Biochemist: This site on an Hpt domain-containing protein from Idiomarina mixes nonpolar helical surface with charged and polar side chains. How does a nanobody cover the one without stranding the others away from water?

The target is: MNEMTDCLMNFQRGLRHCDGQVNIYQAVLKAFCEQYANRLCQHHSIASDGLYQELHALKGLSATIGAQSLSELTESAFKNWTSMSDDSRIKALDSIQFELSKVLDEIKEYLTQNN

The starting nanobody is: EVQLVESGGGLVQPGRSLTLSCAASGFTFGDYLPGWYRQAPGKQRELVAAIILRRIEYADSVKGRFTISRDNAKNSIYLQMNSLRPEDTALYYCARLIAIDGGARLVWGQGTQVTVSS

Here is the predicted structure of the unmutated complex.
Amino acid sequence: MNEMTDCLMNFQRGLRHCDGQVNIYQAVLKAFCEQYANRLCQHHSIASDGLYQELHALKGLSATIGAQSLSELTESAFKNWTSMSDDSRIKALDSIQFELSKVLDEIKEYLTQNN
Amino acid sequence: EVQLVESGGGLVQPGRSLTLSCAASGFTFGDYLPGWYRQAPGKQRELVAAIILRRIEYADSVKGRFTISRDNAKNSIYLQMNSLRPEDTALYYCARLIAIDGGARLVWGQGTQVTVSS
């Protein structure tokens, strides 16, 4: 089996961003899971500046922890945000949420295996 | 280039208070875990207090005595240290996880000495 080839998370890259400090990286991963435990639009309307800012934050955080594909998906959405219809915004959020949920699952497995 | 400058260390008697400050120079983007760490002679660097996304974490040894805070307008974080003890003696470092192109970089300050002695 290919253990890492289909993963959304690059944990080695994320750890390098944290200067190789495993305890710091694991703390960031745990905080990430807590921050995104609920759906992205739970506290914001689809058209609000708050949701745009949340997407901008997710793009940066995803790159930081090693979730490159999620970061790129999120960046594409927020770069086009103002020109998108409400329907297109909903579809983009659904795609982001689906990938985020997979990233969260991978992080939880990683944290369990590396206790 | 981002540089971190700590200040506020010094020599104090047990039971007294100090406030540490850490200011970032340069443009900071994505500051994801502003925090304070300390290293006593012969020991490993340990977490003291950090704001990690929405979490605030403290070392067990400082809970109830130390408080971390941030002022985004000044690009600064602070550590209020009350009821200081001799075991708090250490070099205190500010650290921040700063966004860069395609990722992030953990940036450390030079450190400020805190010495708690009679």

Structural biologist: We can compare variants, numbering each chain sequentially rather than by an antibody scheme. All structures and outcomes are computed, not measured, and reflect how a structure prediction model rates each interface.

Biochemist: What happens with I52F, A104N and L106I?

Structural biologist: I52 in CDR2 touches target A27, V28 and A31. In CDR3, A104 meets target H17 and T64, while L106 lies against C18 and D19 and forms a backbone hydrogen bond with H17. Predicted affinity falls. The pose shifts, and F52 moves to target A31, Q35 and L61. N104 loses T64, while I106 keeps leucine's contacts. The ring may be too bulky for isoleucine's place.

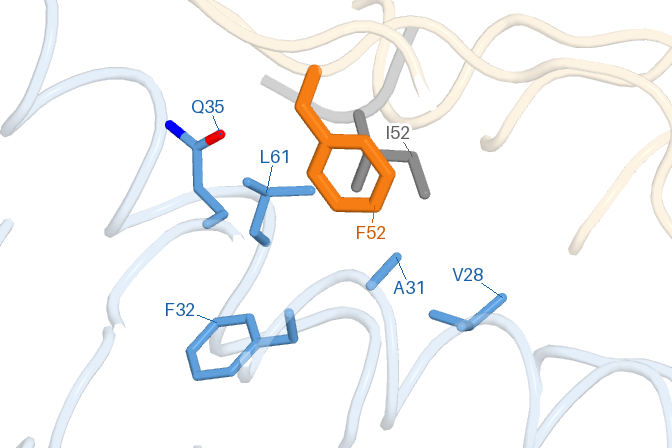
I52F with target V28, A31, Q35 and L61, the old binder laid onto the new pose (old side chain gray, new orange, target blue). In every panel, a dashed line is a polar contact in that particular model; a bond that most other predictions lack is treated as absent in the text.

Biochemist: How about T28I, F29D and R105K?

Structural biologist: In CDR1, T28 has no stable contact and F29 rests on target H56. R105 grazes target H17. This variant is predicted to bind better and becomes the working design. D29 now hydrogen-bonds to H56, and the other changes add no contacts. A polar partner may suit that histidine, though its contribution isn't isolated.

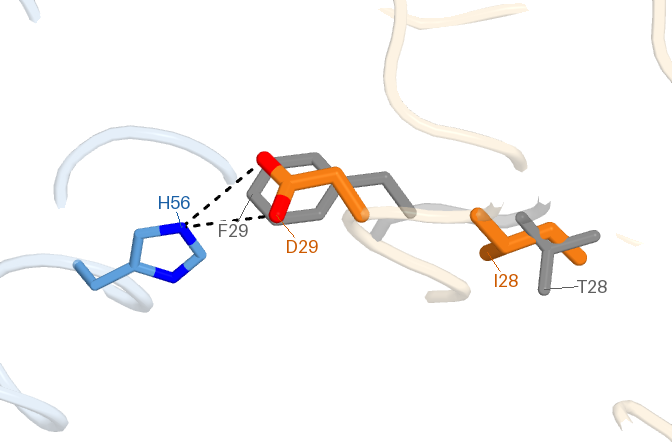
F29D and T28I with target H56.

Biochemist: From there, what do K105R and L106F do?

Structural biologist: K105 brushes target H17, and L106 has its backbone bond to H17 and contacts with C18 and D19. The calculation disfavors the pair. F106 loses that bond, and R105 has no lasting contact. Perhaps the ring displaces the CDR3 backbone.

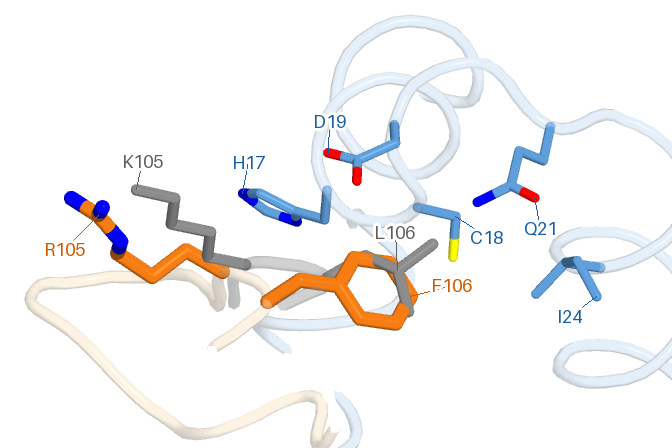
L106F and K105R with target H17, C18 and D19.

Biochemist: And D29S with P34A?

Structural biologist: D29 bonds to target H56, while P34 has no stable contact. Predicted affinity rises sharply, and both changes enter the working design. Neither new residue holds a target contact, but binder L106 gains target Q21 and I24, and framework W108 settles against I24. Removing proline might let the binder seat differently, but the contacts don't establish which change matters.

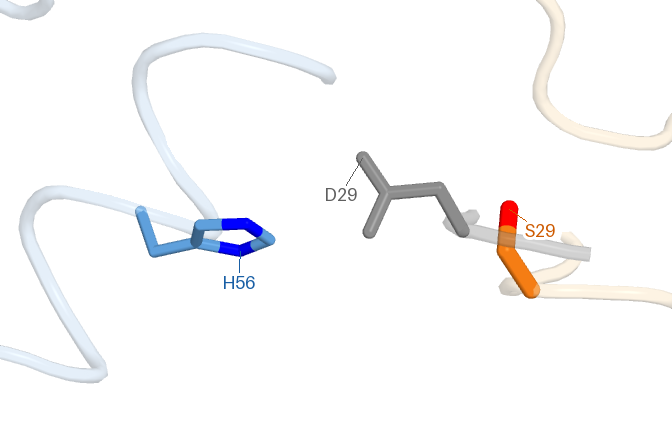
D29S with target H56.

Biochemist: What about Y32F, R55T and L106F?

Structural biologist: Y32 touches target L61 and T64. R55 lies along target A31 and E34, forming a salt bridge with the latter, and L106 covers target C18, D19, Q21 and I24. The variant is predicted to bind far worse. Binder F32 adds target V28, F32 and I65, but T55 loses the bridge and F106 loses Q21 and I24. Those losses may outweigh the added nonpolar contact.

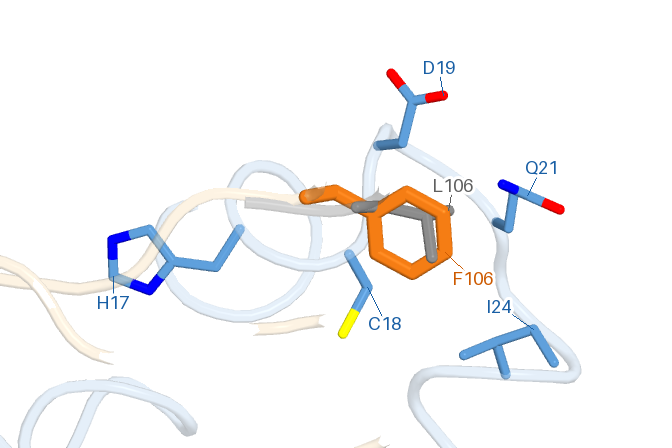
L106F with target C18, D19, Q21 and I24.

Biochemist: Suppose R55T comes with L97I?

Structural biologist: R55 meets target A31 and E34, and L97 touches target C18. The pair is predicted to be harmful. T55 touches E34 without a salt bridge, and I97 only skims C18 and nearby residues. Both replacements branch close to the backbone and may lack the necessary reach.

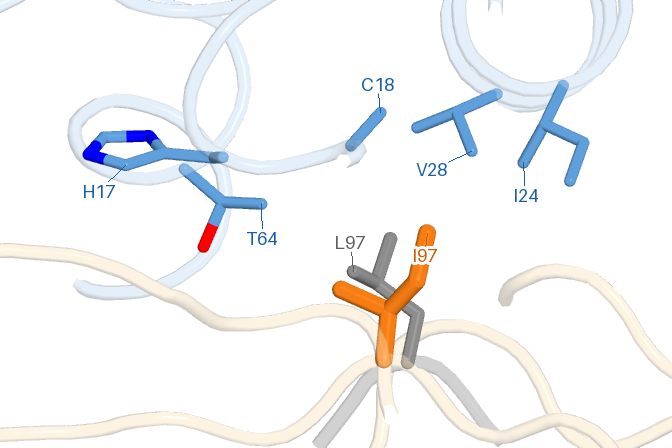
L97I with target C18, I24, V28 and T64.

Biochemist: What does a round with R54G and R55L give?

Structural biologist: Binder R54 touches target Q35 and forms a salt bridge with target E54, while R55 pairs with target E34. Predicted binding is about the same, so the working design stays. Both bridges disappear, but L55 still lies against target A31 and E34. This suggests that covering that surface matters more than pairing charges.

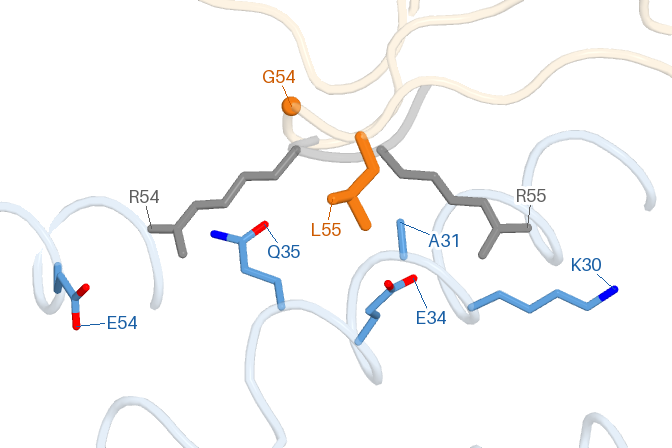
R55L and R54G with target A31, E34, Q35 and E54.

Biochemist: And I52V, R54N and K105T?

Structural biologist: I52 sits on target A27, V28 and A31, R54 meets target Q35 and E54, and K105 brushes target H17. The changes are predicted to be harmless, but aren't kept. V52 preserves isoleucine's contacts, N54 hydrogen-bonds to Q35, and T105 stays peripheral. A smaller aliphatic side chain apparently suffices at binder position 52.

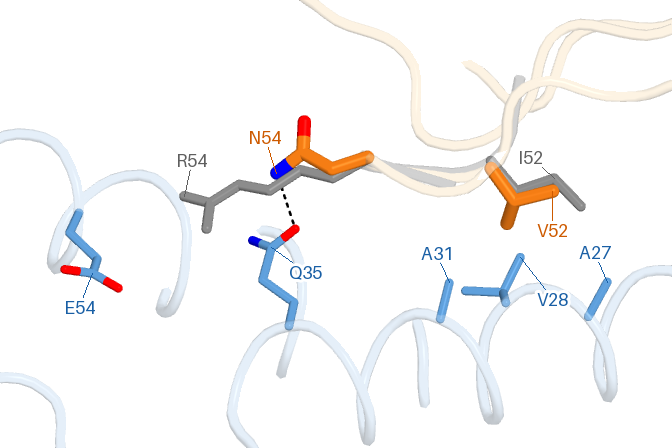
I52V and R54N with target A27, V28, A31, Q35 and E54.

Biochemist: What if R54N accompanies A104N and L106F?

Structural biologist: R54 meets target Q35 and E54, A104 touches target T64, and L106 covers target C18, D19, Q21 and I24. Predicted affinity drops. N54 again bonds to Q35, N104 adds target H17, and F106 loses Q21. Since N54 is tolerated in the previous round, the larger CDR3 residues are likelier causes.

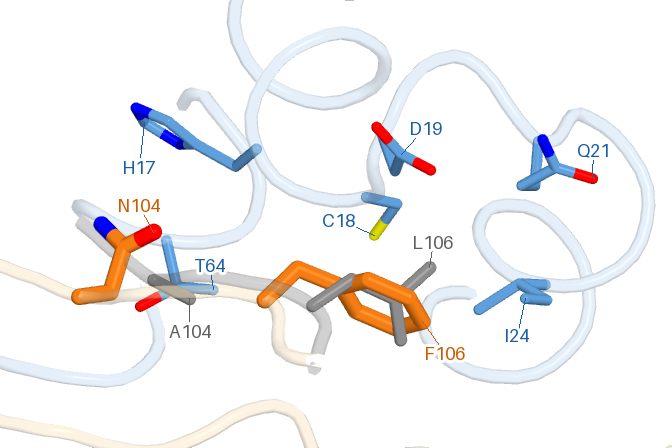
L106F and A104N with target H17, C18, D19, Q21, I24 and T64.

Biochemist: How do Y32F, R54N and K105Q fare?

Structural biologist: Y32 rests on target L61 and T64, R54 meets target Q35 and E54, and K105 grazes target H17. This set is disfavored by the calculation. Binder F32 keeps tyrosine's contacts and adds target G60, N54 bonds to Q35, and Q105 still grazes H17. The missing hydroxyl may matter, but the contacts don't show why.

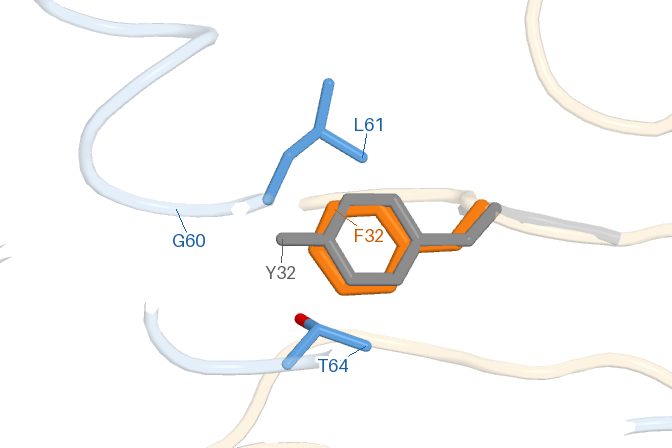
Y32F with target G60, L61 and T64.

Biochemist: What about I52H and R54D?

Structural biologist: I52 covers target A27, V28 and A31, and R54 pairs with target E54 beside Q35. Predicted affinity falls steeply. H52 retains only A27, and D54 scarcely reaches Q35. Polar histidine probably suits that nonpolar patch poorly, and aspartate may be repelled by target E54.

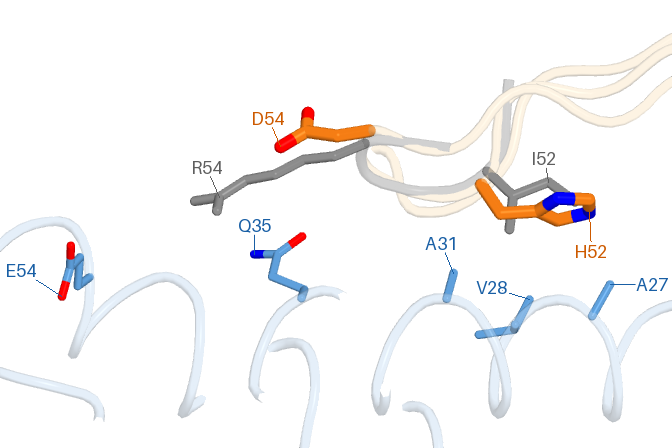
I52H and R54D with target A27, V28, A31, Q35 and E54.

Biochemist: And R55Q with A104Y?

Structural biologist: R55 lies along target A31 and E34, and A104 touches target T64. The variant is predicted to bind worse. Q55 loses E34, while Y104 adds target H17 and A63. Uncovering E34, which leucine keeps covered, could be the cost, as could tyrosine's bulk.

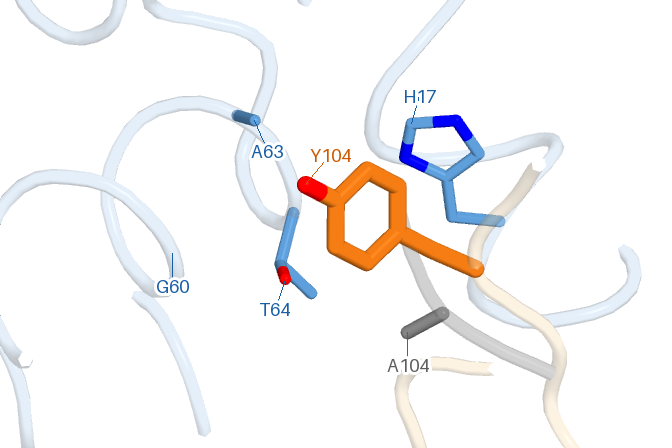
A104Y with target H17, G60, A63 and T64.

Biochemist: What follows from L53F and L106H?

Structural biologist: L53 nestles among target A31, F32 and L61, and L106 covers target C18, D19, Q21 and I24. The calculation strongly disfavors this pair. The binder shifts, leaving F53 with only L61. H106 hydrogen-bonds to the backbone of target H17 but keeps only C18 of leucine's partners. Both sites seem to fit leucine better than a flat ring, though either change could dominate.

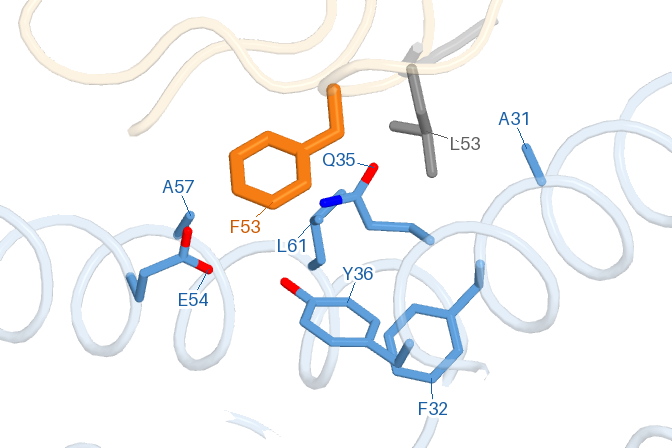
L53F with target A31, F32, Q35 and L61.

Biochemist: How about I100V and A104G?

Structural biologist: I100 has no lasting contact, and A104 touches target T64. Predicted affinity holds roughly steady, and the working design is unchanged. V100 also lacks a partner, while G104 skims target H17 and T64. Alanine's methyl group apparently contributes little.

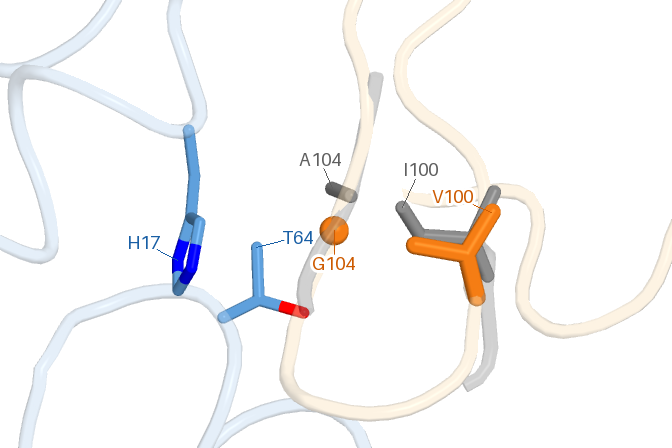
A104G and I100V with target H17 and T64.

Biochemist: What do G103Y, A104R and L106Y do?

Structural biologist: The G103 backbone hydrogen-bonds to target T64, which A104 also touches, and L106 covers target C18, D19, Q21 and I24. Together the changes are predicted to be harmful. R104 bonds to T64 and the backbone of target G60, and Y106 keeps leucine's partners. However, Y103 loses its bond, and binder W108 leaves I24. The added bulk may disturb how CDR3 sits.

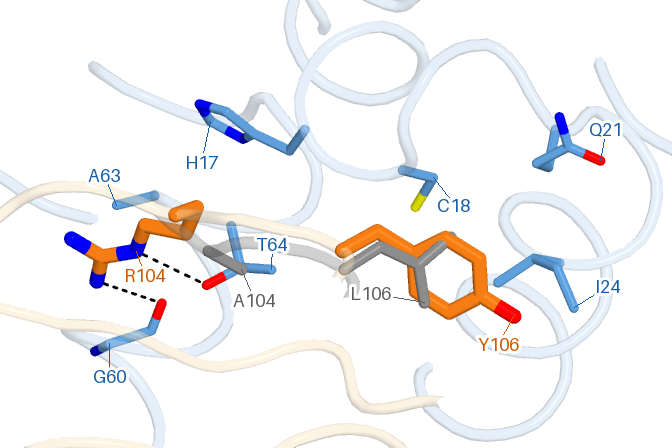
L106Y and A104R with target H17, C18, Q21, I24, G60 and T64.

Biochemist: And Y32Q with A104S?

Structural biologist: Y32 touches target L61 and T64, and A104 also meets T64. Predicted affinity declines. Those contacts survive, and Q32 even adds a hydrogen bond to T64, so they don't explain the result. Glutamine may simply cover the surface less well than tyrosine.

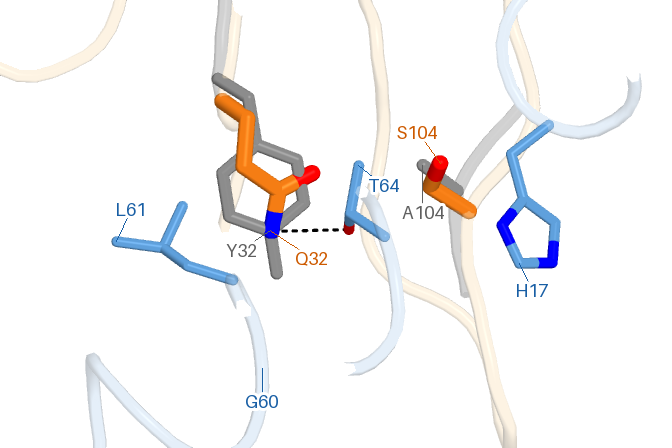
Y32Q and A104S with target H17, G60, L61 and T64.

Biochemist: What about I28T, S29F and A34I?

Structural biologist: None of these CDR1 residues has a stable target contact. The calculation is essentially indifferent, and the changes aren't kept. The replacements find no partners either. The earlier gain therefore seems not to require serine or alanine specifically, and may come from losing proline or aspartate.

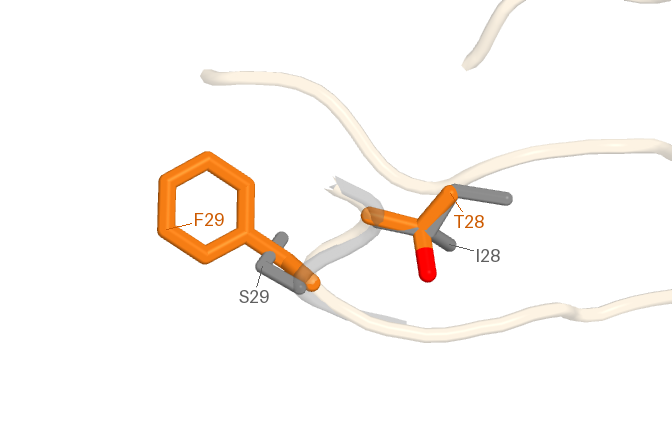
I28T and S29F, with no target residue close enough to draw.

Biochemist: And Y32R, L33R and L53F?

Structural biologist: Y32 rests on target L61 and T64, L33 grazes target I24, and L53 meets target A31, F32 and L61. This variant is predicted to bind much worse. The model can't place it reliably, so no new contacts can be read. Putting charges beside nonpolar surface while enlarging L53 plausibly spoils the fit.

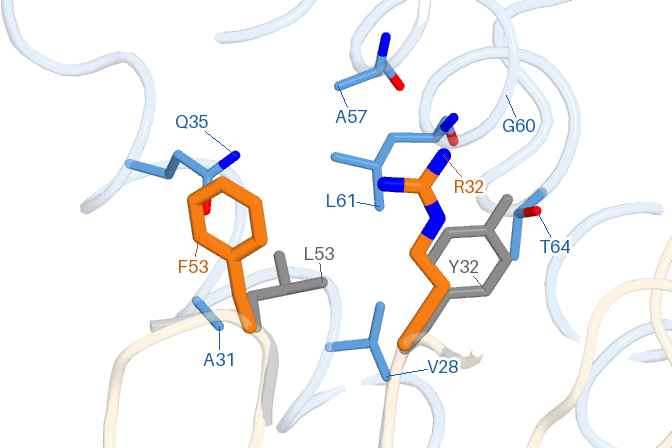
L53F and Y32R, the variant laid onto the earlier design's pose, with target V28, A31, L61 and T64.

Biochemist: Which design comes out best overall?

Structural biologist: The working design from the fourth round, which is predicted to bind far better than the start and has a confidently modelled interface. It carries T28I, F29S, P34A and R105K.

Its sequence is: EVQLVESGGGLVQPGRSLTLSCAASGFISGDYLAGWYRQAPGKQRELVAAIILRRIEYADSVKGRFTISRDNAKNSIYLQMNSLRPEDTALYYCARLIAIDGGAKLVWGQGTQVTVSS

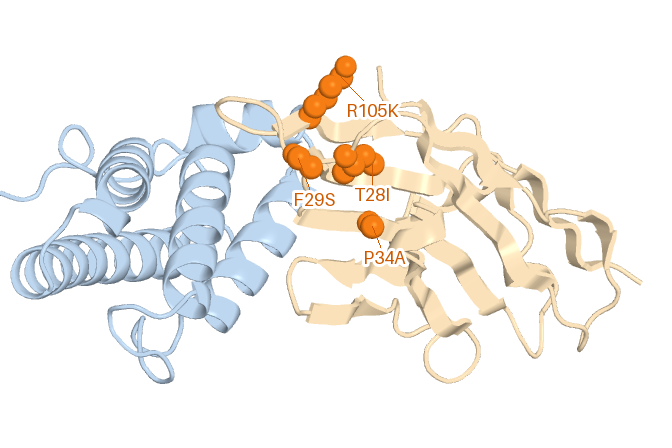
The whole final complex, with the target pale blue, the binder pale orange and side chains that differ from the start as orange spheres.

Biochemist: So what does this target want from a binder?

Structural biologist: The changes come in groups, so preferences at single positions are inferences. The predictions favor aliphatic side chains of moderate size: isoleucine or valine at binder position 52 against target A27, V28 and A31, and L53 against target A31, F32 and L61. They also favor L97 on target C18 and L106 across C18, D19, Q21 and I24, with framework Y37 and W108 joining at I24.

Around that core, they favor binder Y32 over target L61 and T64, glycine at binder position 103, and alanine or glycine at 104. Binder position 55 takes arginine or leucine to cover target A31 and E34, and the salt bridges appear dispensable. Binder positions 28, 100 and 105 tolerate some variety, and the best predicted designs lack both P34 and D29.

The predictions disfavor variants with rings at binder positions 52, 53 or 106, larger residues at 104, threonine or glutamine at 55, aspartate at 54, or arginines at 32 and 33. Extra contacts or hydrogen bonds alone don't reliably raise predicted affinity, and preserving the nonpolar fit appears to matter more.